Mutating a minibinder against an ester cyclase

The starting binder covers a stretch near the N-terminus of its target, an ester cyclase, where a long loop runs into a short strand rich in aromatic side chains. The binder has 69 residues. Every structure here, and every gain, loss or tie, is computed rather than measured.

Target: MRISRFERRGTGMHFEWQDSPAASWLSRNARKVRRSRSSLRLSNCIHPPEKRNATVIRGNMDAESGWEPRRGAFRVPKALAEGGGDSMSVEENLRVIEAAQKALNDRDLDRFETLHLNSVVQRDPQNPQGIKGPKAIRASLTPFLKAFPDIRLVTETQFGAGDWVTQLGHMRGTNTGPLEMPGGPTIPATNKSVRMPVALIAKLEGGKFAEINLYFDQAGLMTQLGLTPQGPPQRKP

Starting binder: GADAVLADLQRRFRANGSPDYDRLADSLRARDDGDNAVVTGTFRGRPFRLTAPKDPNAIFQTLMDALNA

The two are predicted to dock like this:
């Protein structure tokens, strides 16, 4: 039995998949279609290649295979030295994440963007599916910068291994701007100061961010702002 | 209204750059239902319906949670 409904407590939000017996039928028959396709797939392919010699062909029969060219191996001119080939040391990668933190703390968002590949993907609690590209990542900071104009990121520990780096620290600031939060109204500034632990795990390529994973506790932030969801009675200090 | 909510959702899903979310954004429809919006769409072949107060941030977050559950 599939879970077909979702309700977010206290928000009045009611989500329902509109699944039907037909949707179940399609899901079961998708395997059959794939199996049939496997047995029929050779009438044209596939194999491009040679043509190119070679030229291609066959159409899009193929998307499917992630293809062949040695080609894909990049008919890129071998003189191309875009700097994409060399692996950076752990120390060099750590300097990049330090530069990114400094750029954010200095509000130099143009420099912050330059530290990312155009293909970068960031996952965070507000974007678990991933957001792509330096401009989208920059835009995701806007609510935090508005809510906490004095926000500062502080590193406590950092280390790396291979192309990966980890930075453990916190953000701190005072909520002097409006809070625009999912699942609730825009909340006027609370004037409360916060310290939110943050973990960053990132992959670098050619001295630029290729993948970013951010972890922070949104519920803990709400608690520090005095916006705690209903729960057991609490004793005040 | 519902039109503003729809436009905001489409912008956010398209900003992701994923083909799945681009297709989702193209499928989204919204209408008013009193103080609520009714949002419908299709994600990876599965149709859905969300009835919610007209809060674009909350609606976006709820869709992300539900579609990826």
């Amino acid at each position: 039995m599939r879970i077909s409904r979702f309700e977010r407590r206290g928000t009045g939000m009611h989500f329902e998949w509109q699944d039907s017996p037909a949707a179940s039928w399609l899901s079961r028959n998708a395997r059959k279609v794939r199996r049939s396709r496997s047995s029929l797939r050779l009438s044209n392919c596939i194999h491009p290649p040679e043509k190119r010699n070679a030229t291609v062909i066959r159409g899009n029969m193929d998307a499917e295979s992630g293809w062949e060219p040695r080609r894909g191996a990049f008919r890129v001119p071998k003189a191309l030295a875009e700097g994409g080939g060399d692996s950076m040391s752990v120390e060099e990668n750590l300097r990049v994440i330090e530069a990114a933190q400094k750029a954010l703390n200095d509000r130099d968002l143009d420099r912050f963007e330059t530290l990312h590949l155009n293909s970068v993907v960031q996952r965070d609690p507000q974007n678990p599916q991933g957001i792509k590209g330096p401009k989208a990542i920059r835009a995701s900071l806007t609510p935090f910068l508005k809510a906490f104009p004095d926000i500062r990121l502080v590193t406590e520990t950092q280390f790396g291994a291979g192309d990966w780096v980890t930075q453990l620290g916190h953000m701190r600031g005072t909520n002097t701007g409006p809070l625009e939060m999912p699942g609730g109204p825009t909340i006027p500034a609370t004037n409360k100061s916060v310290r939110m632990p943050v973990a960053l795990i990132a992959k670098l390529e050619g001295g630029k961010f290729a993948e970013i994973n951010l972890y922070f506790d949104q519920a803990g932030l709400m608690t520090q702002l005095g916006l705690t969801p209903q729960g057991p009675p609490q004793r005040k200090p | 209204g519902a039109d503003a909510v729809l436009a905001d959702l489409q912008r956010r899903f398209r900003a992701n750059g994923s083909p799945d979310y681009d297709r989702l954004a193209d499928s989204l429809r919204a209408r008013d239902d009193g103080d609520n919006a009714v949002v419908t769409g299709t994600f990876r072949g599965r149709p859905f319906r969300l009835t919610a107060p007209k809060d674009p941030n909350a609606i976006f977050q709820t869709l992300m949670d539900a579609l990826n559950a």

The binder's third strand pairs with the target's through backbone hydrogen bonds to H14, E16 and Q18. Binder residues F43, F48, L50, L63, A66 and L67 cover the target's F15 and W17. Each round mutates the working design, the best so far, and is compared with it.

Round 1. With R46→I, the binder is expected to bind less tightly. On the third strand, R46 lies against the target's W17 and forms a salt bridge with its D19, though it also sits near the like-charged R2. The variant has no reliable pose. Losing the salt bridge and arginine's long reach may cost more than relieving the repulsion gains. R46 stays.

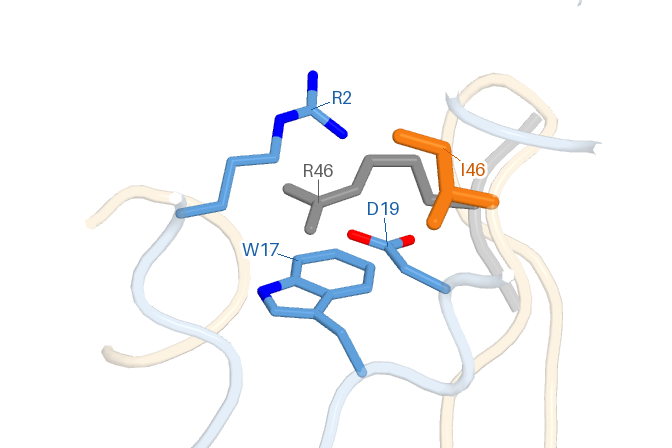
R46→I overlaid on the earlier pose near the target's R2, W17 and D19, with the old side chain gray, the new one orange and target residues blue. Only one of the repeated predictions is pictured each time, with dashes for its possible hydrogen bonds; the text follows the consensus of the predictions, so the two can differ.

Round 2. Next is N16→Q, which makes no real difference to predicted binding. Neither amide keeps a steady hold on the target from this spot on the first helix, so the extra methylene has no evident use, although the modelled pose differs. The working design is unchanged.

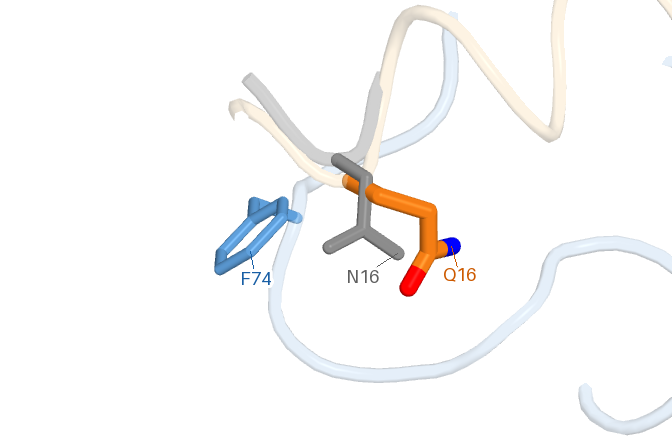
N16→Q, shown with the target's F74.

Round 3. Predicted affinity for the L63→N variant goes down. L63, on the third helix, rests against the target's F15, and with asparagine the complex cannot be placed with confidence. A shorter, polar side chain is probably a poor cover for a phenyl ring. Leucine stays.

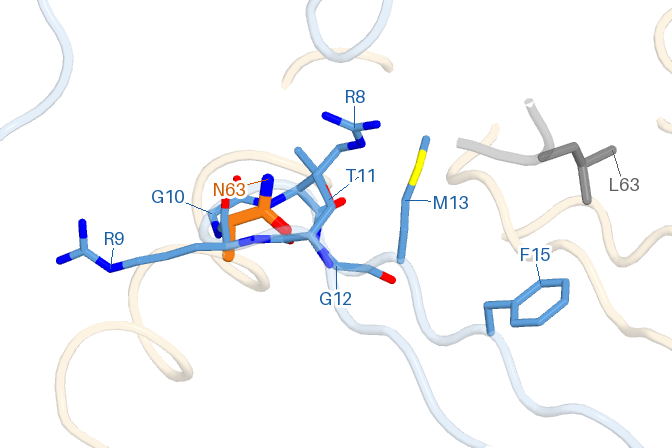
L63→N overlaid on the earlier pose, with target residues including R8, M13 and F15.

Round 4. The double variant N16→E and T62→V shows about no change in computed affinity. N16 has no regular partner, while T62, on the third helix, touches the target's F6 and M13 and hydrogen-bonds to its R8. Valine keeps threonine's shape but lacks the hydroxyl for that bond. The variant's pose is uncertain, so the tie says little about either mutation, and neither is kept.

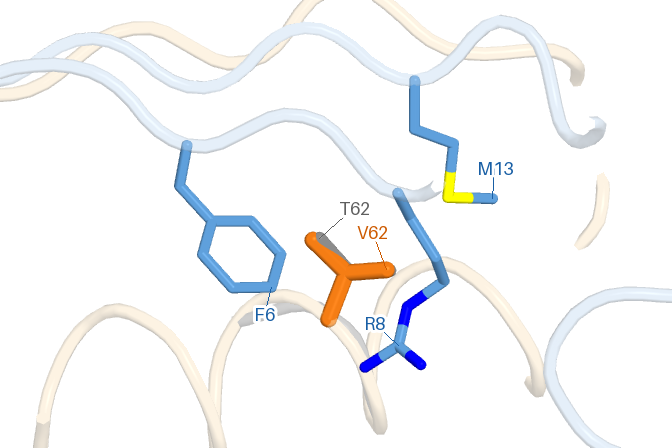
T62→V overlaid on the earlier pose beside the target's F6, R8 and M13.

Round 5. If the binder undergoes T62→H, the complex is predicted to form far more readily. Histidine gives up threonine's hydrogen bond to the target's R8 for one to the backbone of F6, and it lies against F6, E7, R8 and M13. A larger, flat ring with polar nitrogens seems well suited to this mixed loop. Binder A58 loses touch with the target's M13, but a second patch comes into play: binder N16 and S18 meet the target's P149, and binder Q61 hydrogen-bonds to its D106. H62 enters the working design.

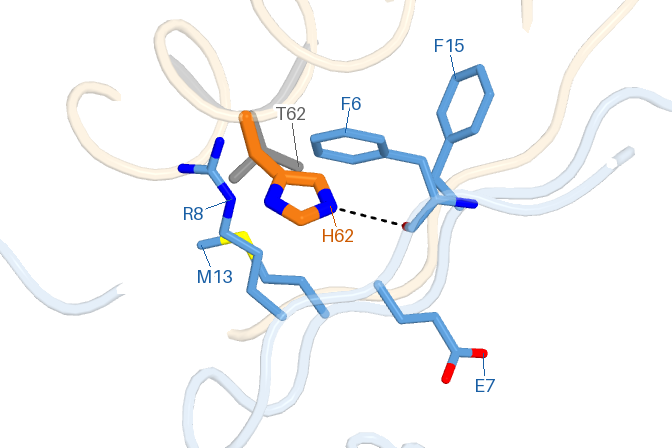
T62→H among the target's F6, E7, R8, M13 and F15.

Round 6. With Q61→M, the binder is expected to hold the target less tightly. From the third helix, Q61 hydrogen-bonds to the target's N105 backbone and to D106 and R152. Methionine merely leans on N105. It is similar in length but lacks an amide that can both donate and accept hydrogen bonds, which probably matters in so polar a spot. Q61 stays.

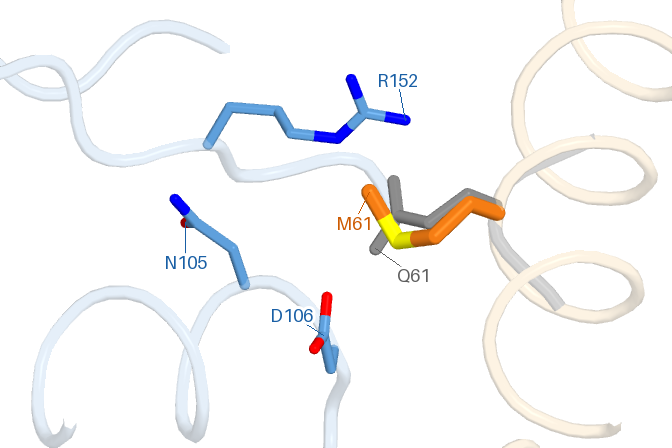
Q61→M beside the target's N105, D106 and R152.

Round 7. Now take N16→I with P56→A, a pair that helps predicted binding. N16 by now hydrogen-bonds to the target's R107, makes a backbone hydrogen bond with K146 and touches P149. Isoleucine keeps only the contact with P149, whose nonpolar ring may suit it. Binder loop position 56 has no lasting target contact before or after, and the binder's S18 and P47 let go of the target's P149 and D19, respectively. These contacts do not explain the gain, and neither mutation can be credited alone. Both are carried forward.

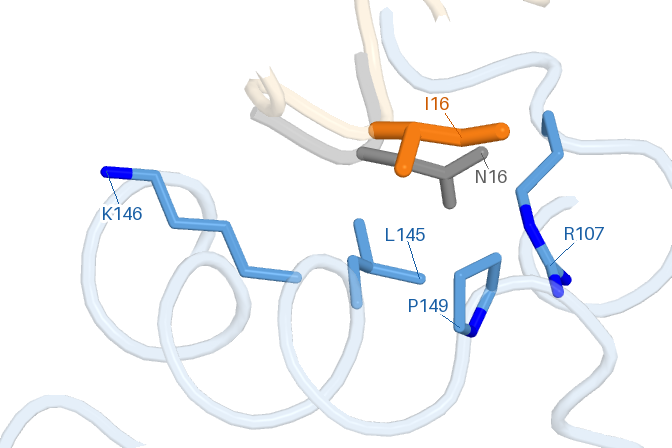
N16→I near the target's R107, L145, K146 and P149.

Round 8. Predicted affinity for Q61→M, made on the updated working design, falls sharply. Glutamine's hydrogen bonds to the target's N105 backbone and D106 give way to a methionine that only grazes N105 and R152. Binder N57 also loses contact with the target's D106. The missing amide is again a likely cause, and the mutation is dropped.

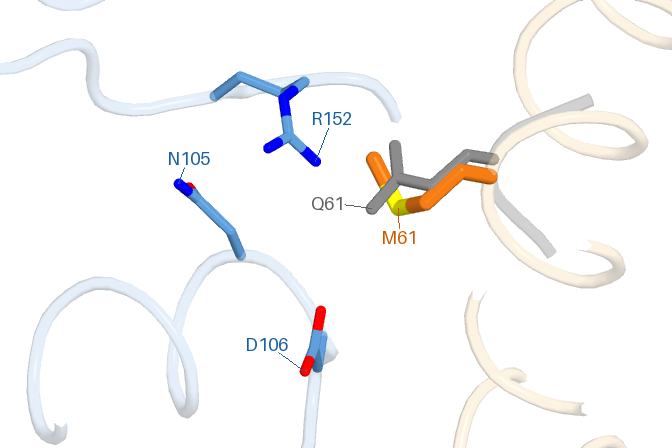
Q61→M with the target's N105, D106 and R152.

Round 9. Variant R12→L registers a loss in computed affinity. On the first helix, R12 hydrogen-bonds to the target's D106 backbone and lies along its R107. Leucine cannot make that side-chain bond. The pose shifts, bringing binder L12, N57 and F60 onto the target's F159, while A15 leaves the target's L109, and I16 and Y21 leave its P149. Arginine appears to help hold the helix on the second patch, and it stays.

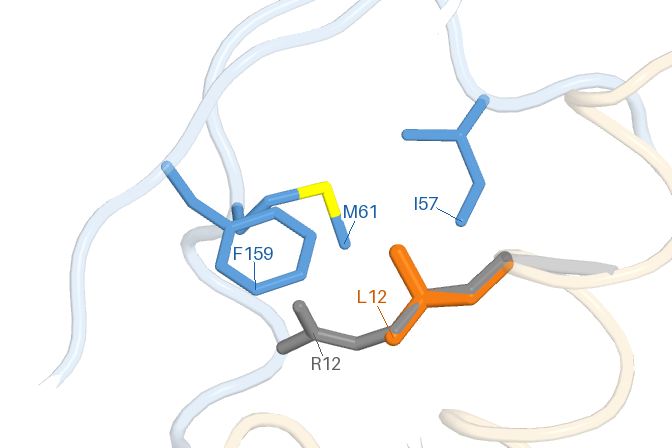
R12→L with the target's I57, M61 and F159.

Round 10. If the binder takes Q61→T, the complex is predicted to form less readily. The hydrogen bonds to the target's N105 and D106 disappear, and threonine only brushes D106 and R152. It is polar but probably too short, so this position seems to need reach as well as polarity. The working design keeps Q61.

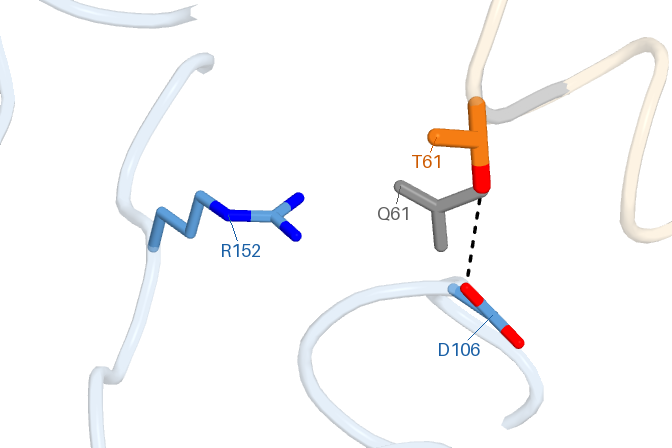
Q61→T near the target's D106 and R152.

Round 11. With F60→I, the binder is expected to bind much less tightly. F60, on the third helix, rests on the target's D106 and R107. In the variant the pose moves: I60 and binder F13 meet the target's P188, R12 trades the target's D106 backbone for that of A189, and A15 leaves the target's L109. A broad aromatic face can lie along an arginine in a way that branched isoleucine cannot, which may be why the patch is lost. F60 stays.

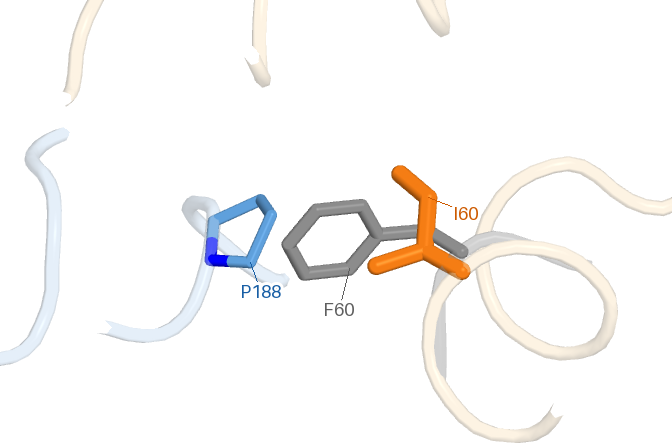
F60→I beside the target's P188.

Round 12. Consider A58→D, which improves predicted binding. This binder loop residue scarcely reaches the target's M13 as either alanine or aspartate, so its own contacts do not account for the result. Elsewhere, binder R11 gains a salt bridge with the target's D108, and binder D65 gains one with R152 and settles against R8. Binder L50 loses the target's M13 and H14, and N57 loses its D106. The aspartate may act indirectly, perhaps by steadying the start of the third helix. D58 joins the working design.

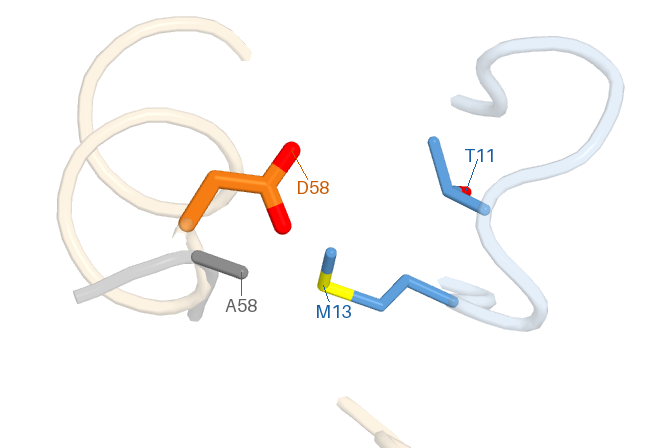
A58→D near the target's T11 and M13.

Round 13. Predicted affinity for the variant with P47→A and Q61→M goes down steeply. On the third strand, alanine preserves proline's backbone hydrogen bond and contact with the target's Q18. Q61 now only skims the target's N105, D106 and R152, and methionine turns to D150 in a shifted pose. Binder R11 loses its salt bridge to the target's D108, and R12 its bond to the D106 backbone. The result fits the earlier methionine variants, but the alanine's share is unknown. Neither mutation is kept.

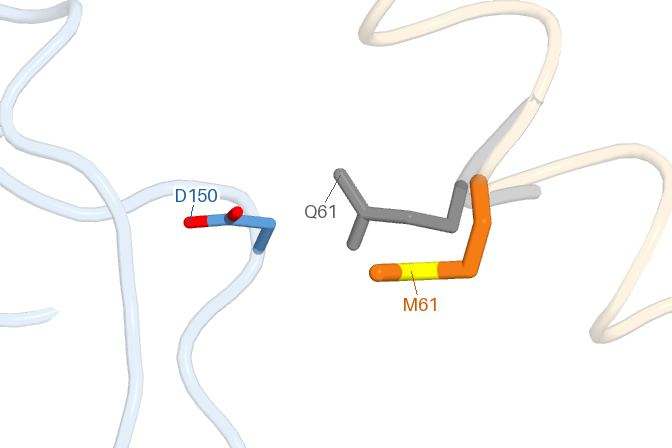
Q61→M beside the target's D150.

Round 14. The variant combining T42→E and Q61→M shows a large loss in computed affinity. Position 42, on the second strand, stays clear of steady target contact with either residue. M61 again replaces glutamine's light touches with a contact to the target's D150. The pose shifts, parting binder P53, F60 and D65 from the target's G12, D106 and R8, respectively. Methionine is the likelier cause, though glutamate is not tested alone. Both are dropped.

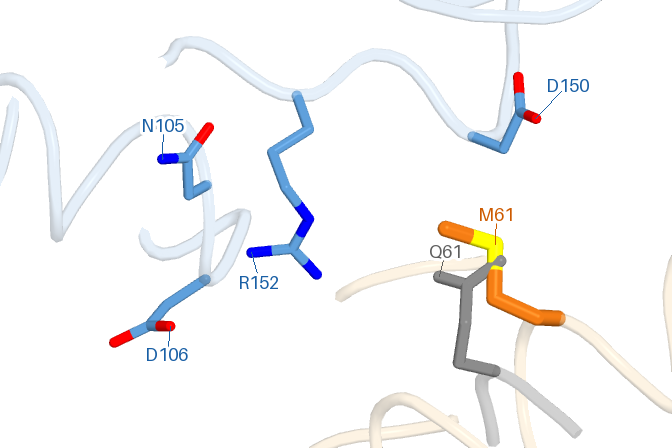
Q61→M among the target's N105, D106, D150 and R152.

Round 15. If the binder undergoes A15→R and P53→I, the complex is predicted to form far less readily. A15, on the first helix, sits against the target's L109, whereas arginine makes only glancing contact with R107 and D108. At the end of the third strand, isoleucine keeps proline's contact with the target's G12 and adds a backbone hydrogen bond, which proline has no NH to donate. The pose shifts, and the binder loses the R11 salt bridge to the target's D108 and the R12 contact with its R107. Arginine may be too bulky here, but the two effects cannot be separated. Neither mutation is kept.

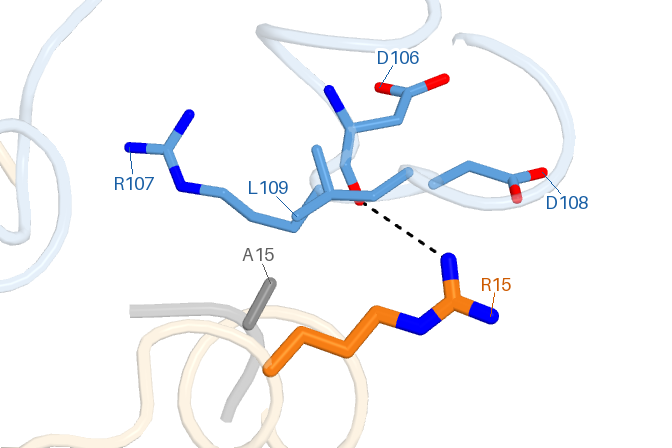
A15→R near the target's D106, R107, D108 and L109.

The best design overall comes from round 12 and carries N16→I, P56→A, A58→D and T62→H. Its interface is modelled with confidence, and its predicted binding is far better than that of the start.

Final binder: GADAVLADLQRRFRAIGSPDYDRLADSLRARDDGDNAVVTGTFRGRPFRLTAPKDANDIFQHLMDALNA

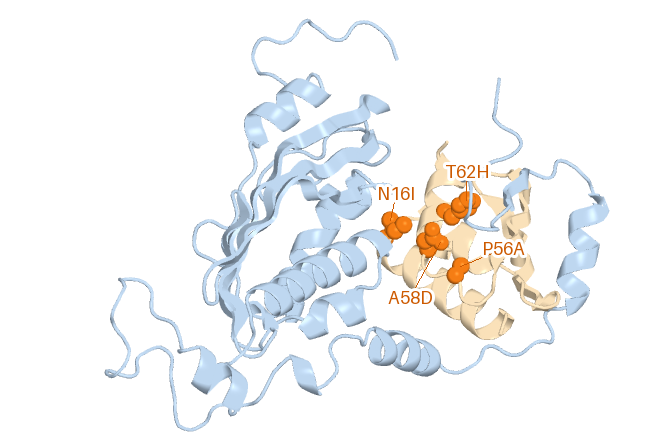
The final complex, with the target pale blue, the binder pale orange and the side chains that differ from the start as orange spheres.

For this target, the predictions favor a binder that spans two patches. At the N-terminal one, the binder pairs its strand with the target's H14, E16 and Q18 and covers F15 and W17 with nonpolar side chains at 43, 48, 50, 63, 66 and 67, although only 63 is tested. Arginine is preferred at binder position 46, beside the target's W17. Histidine at 62, against the target's loop from F6 to R8, gives the largest predicted gain.

At the second patch, the predictions favor arginine at binder position 12 and an aromatic ring at 60 against the target's D106 and R107, plus a long, polar glutamine at 61. Binder R11 and D65 supply opposite charges for the target's D108, R8 and R152, while A15 meets its L109, and I16 and Y21 its P149. I16 is supported only together with A56, and D58 seems to help indirectly. The changes to avoid are aliphatic replacements at 12, 46 and 60, asparagine at 63, methionine or threonine at 61, and the combination of arginine at 15 with isoleucine at 53.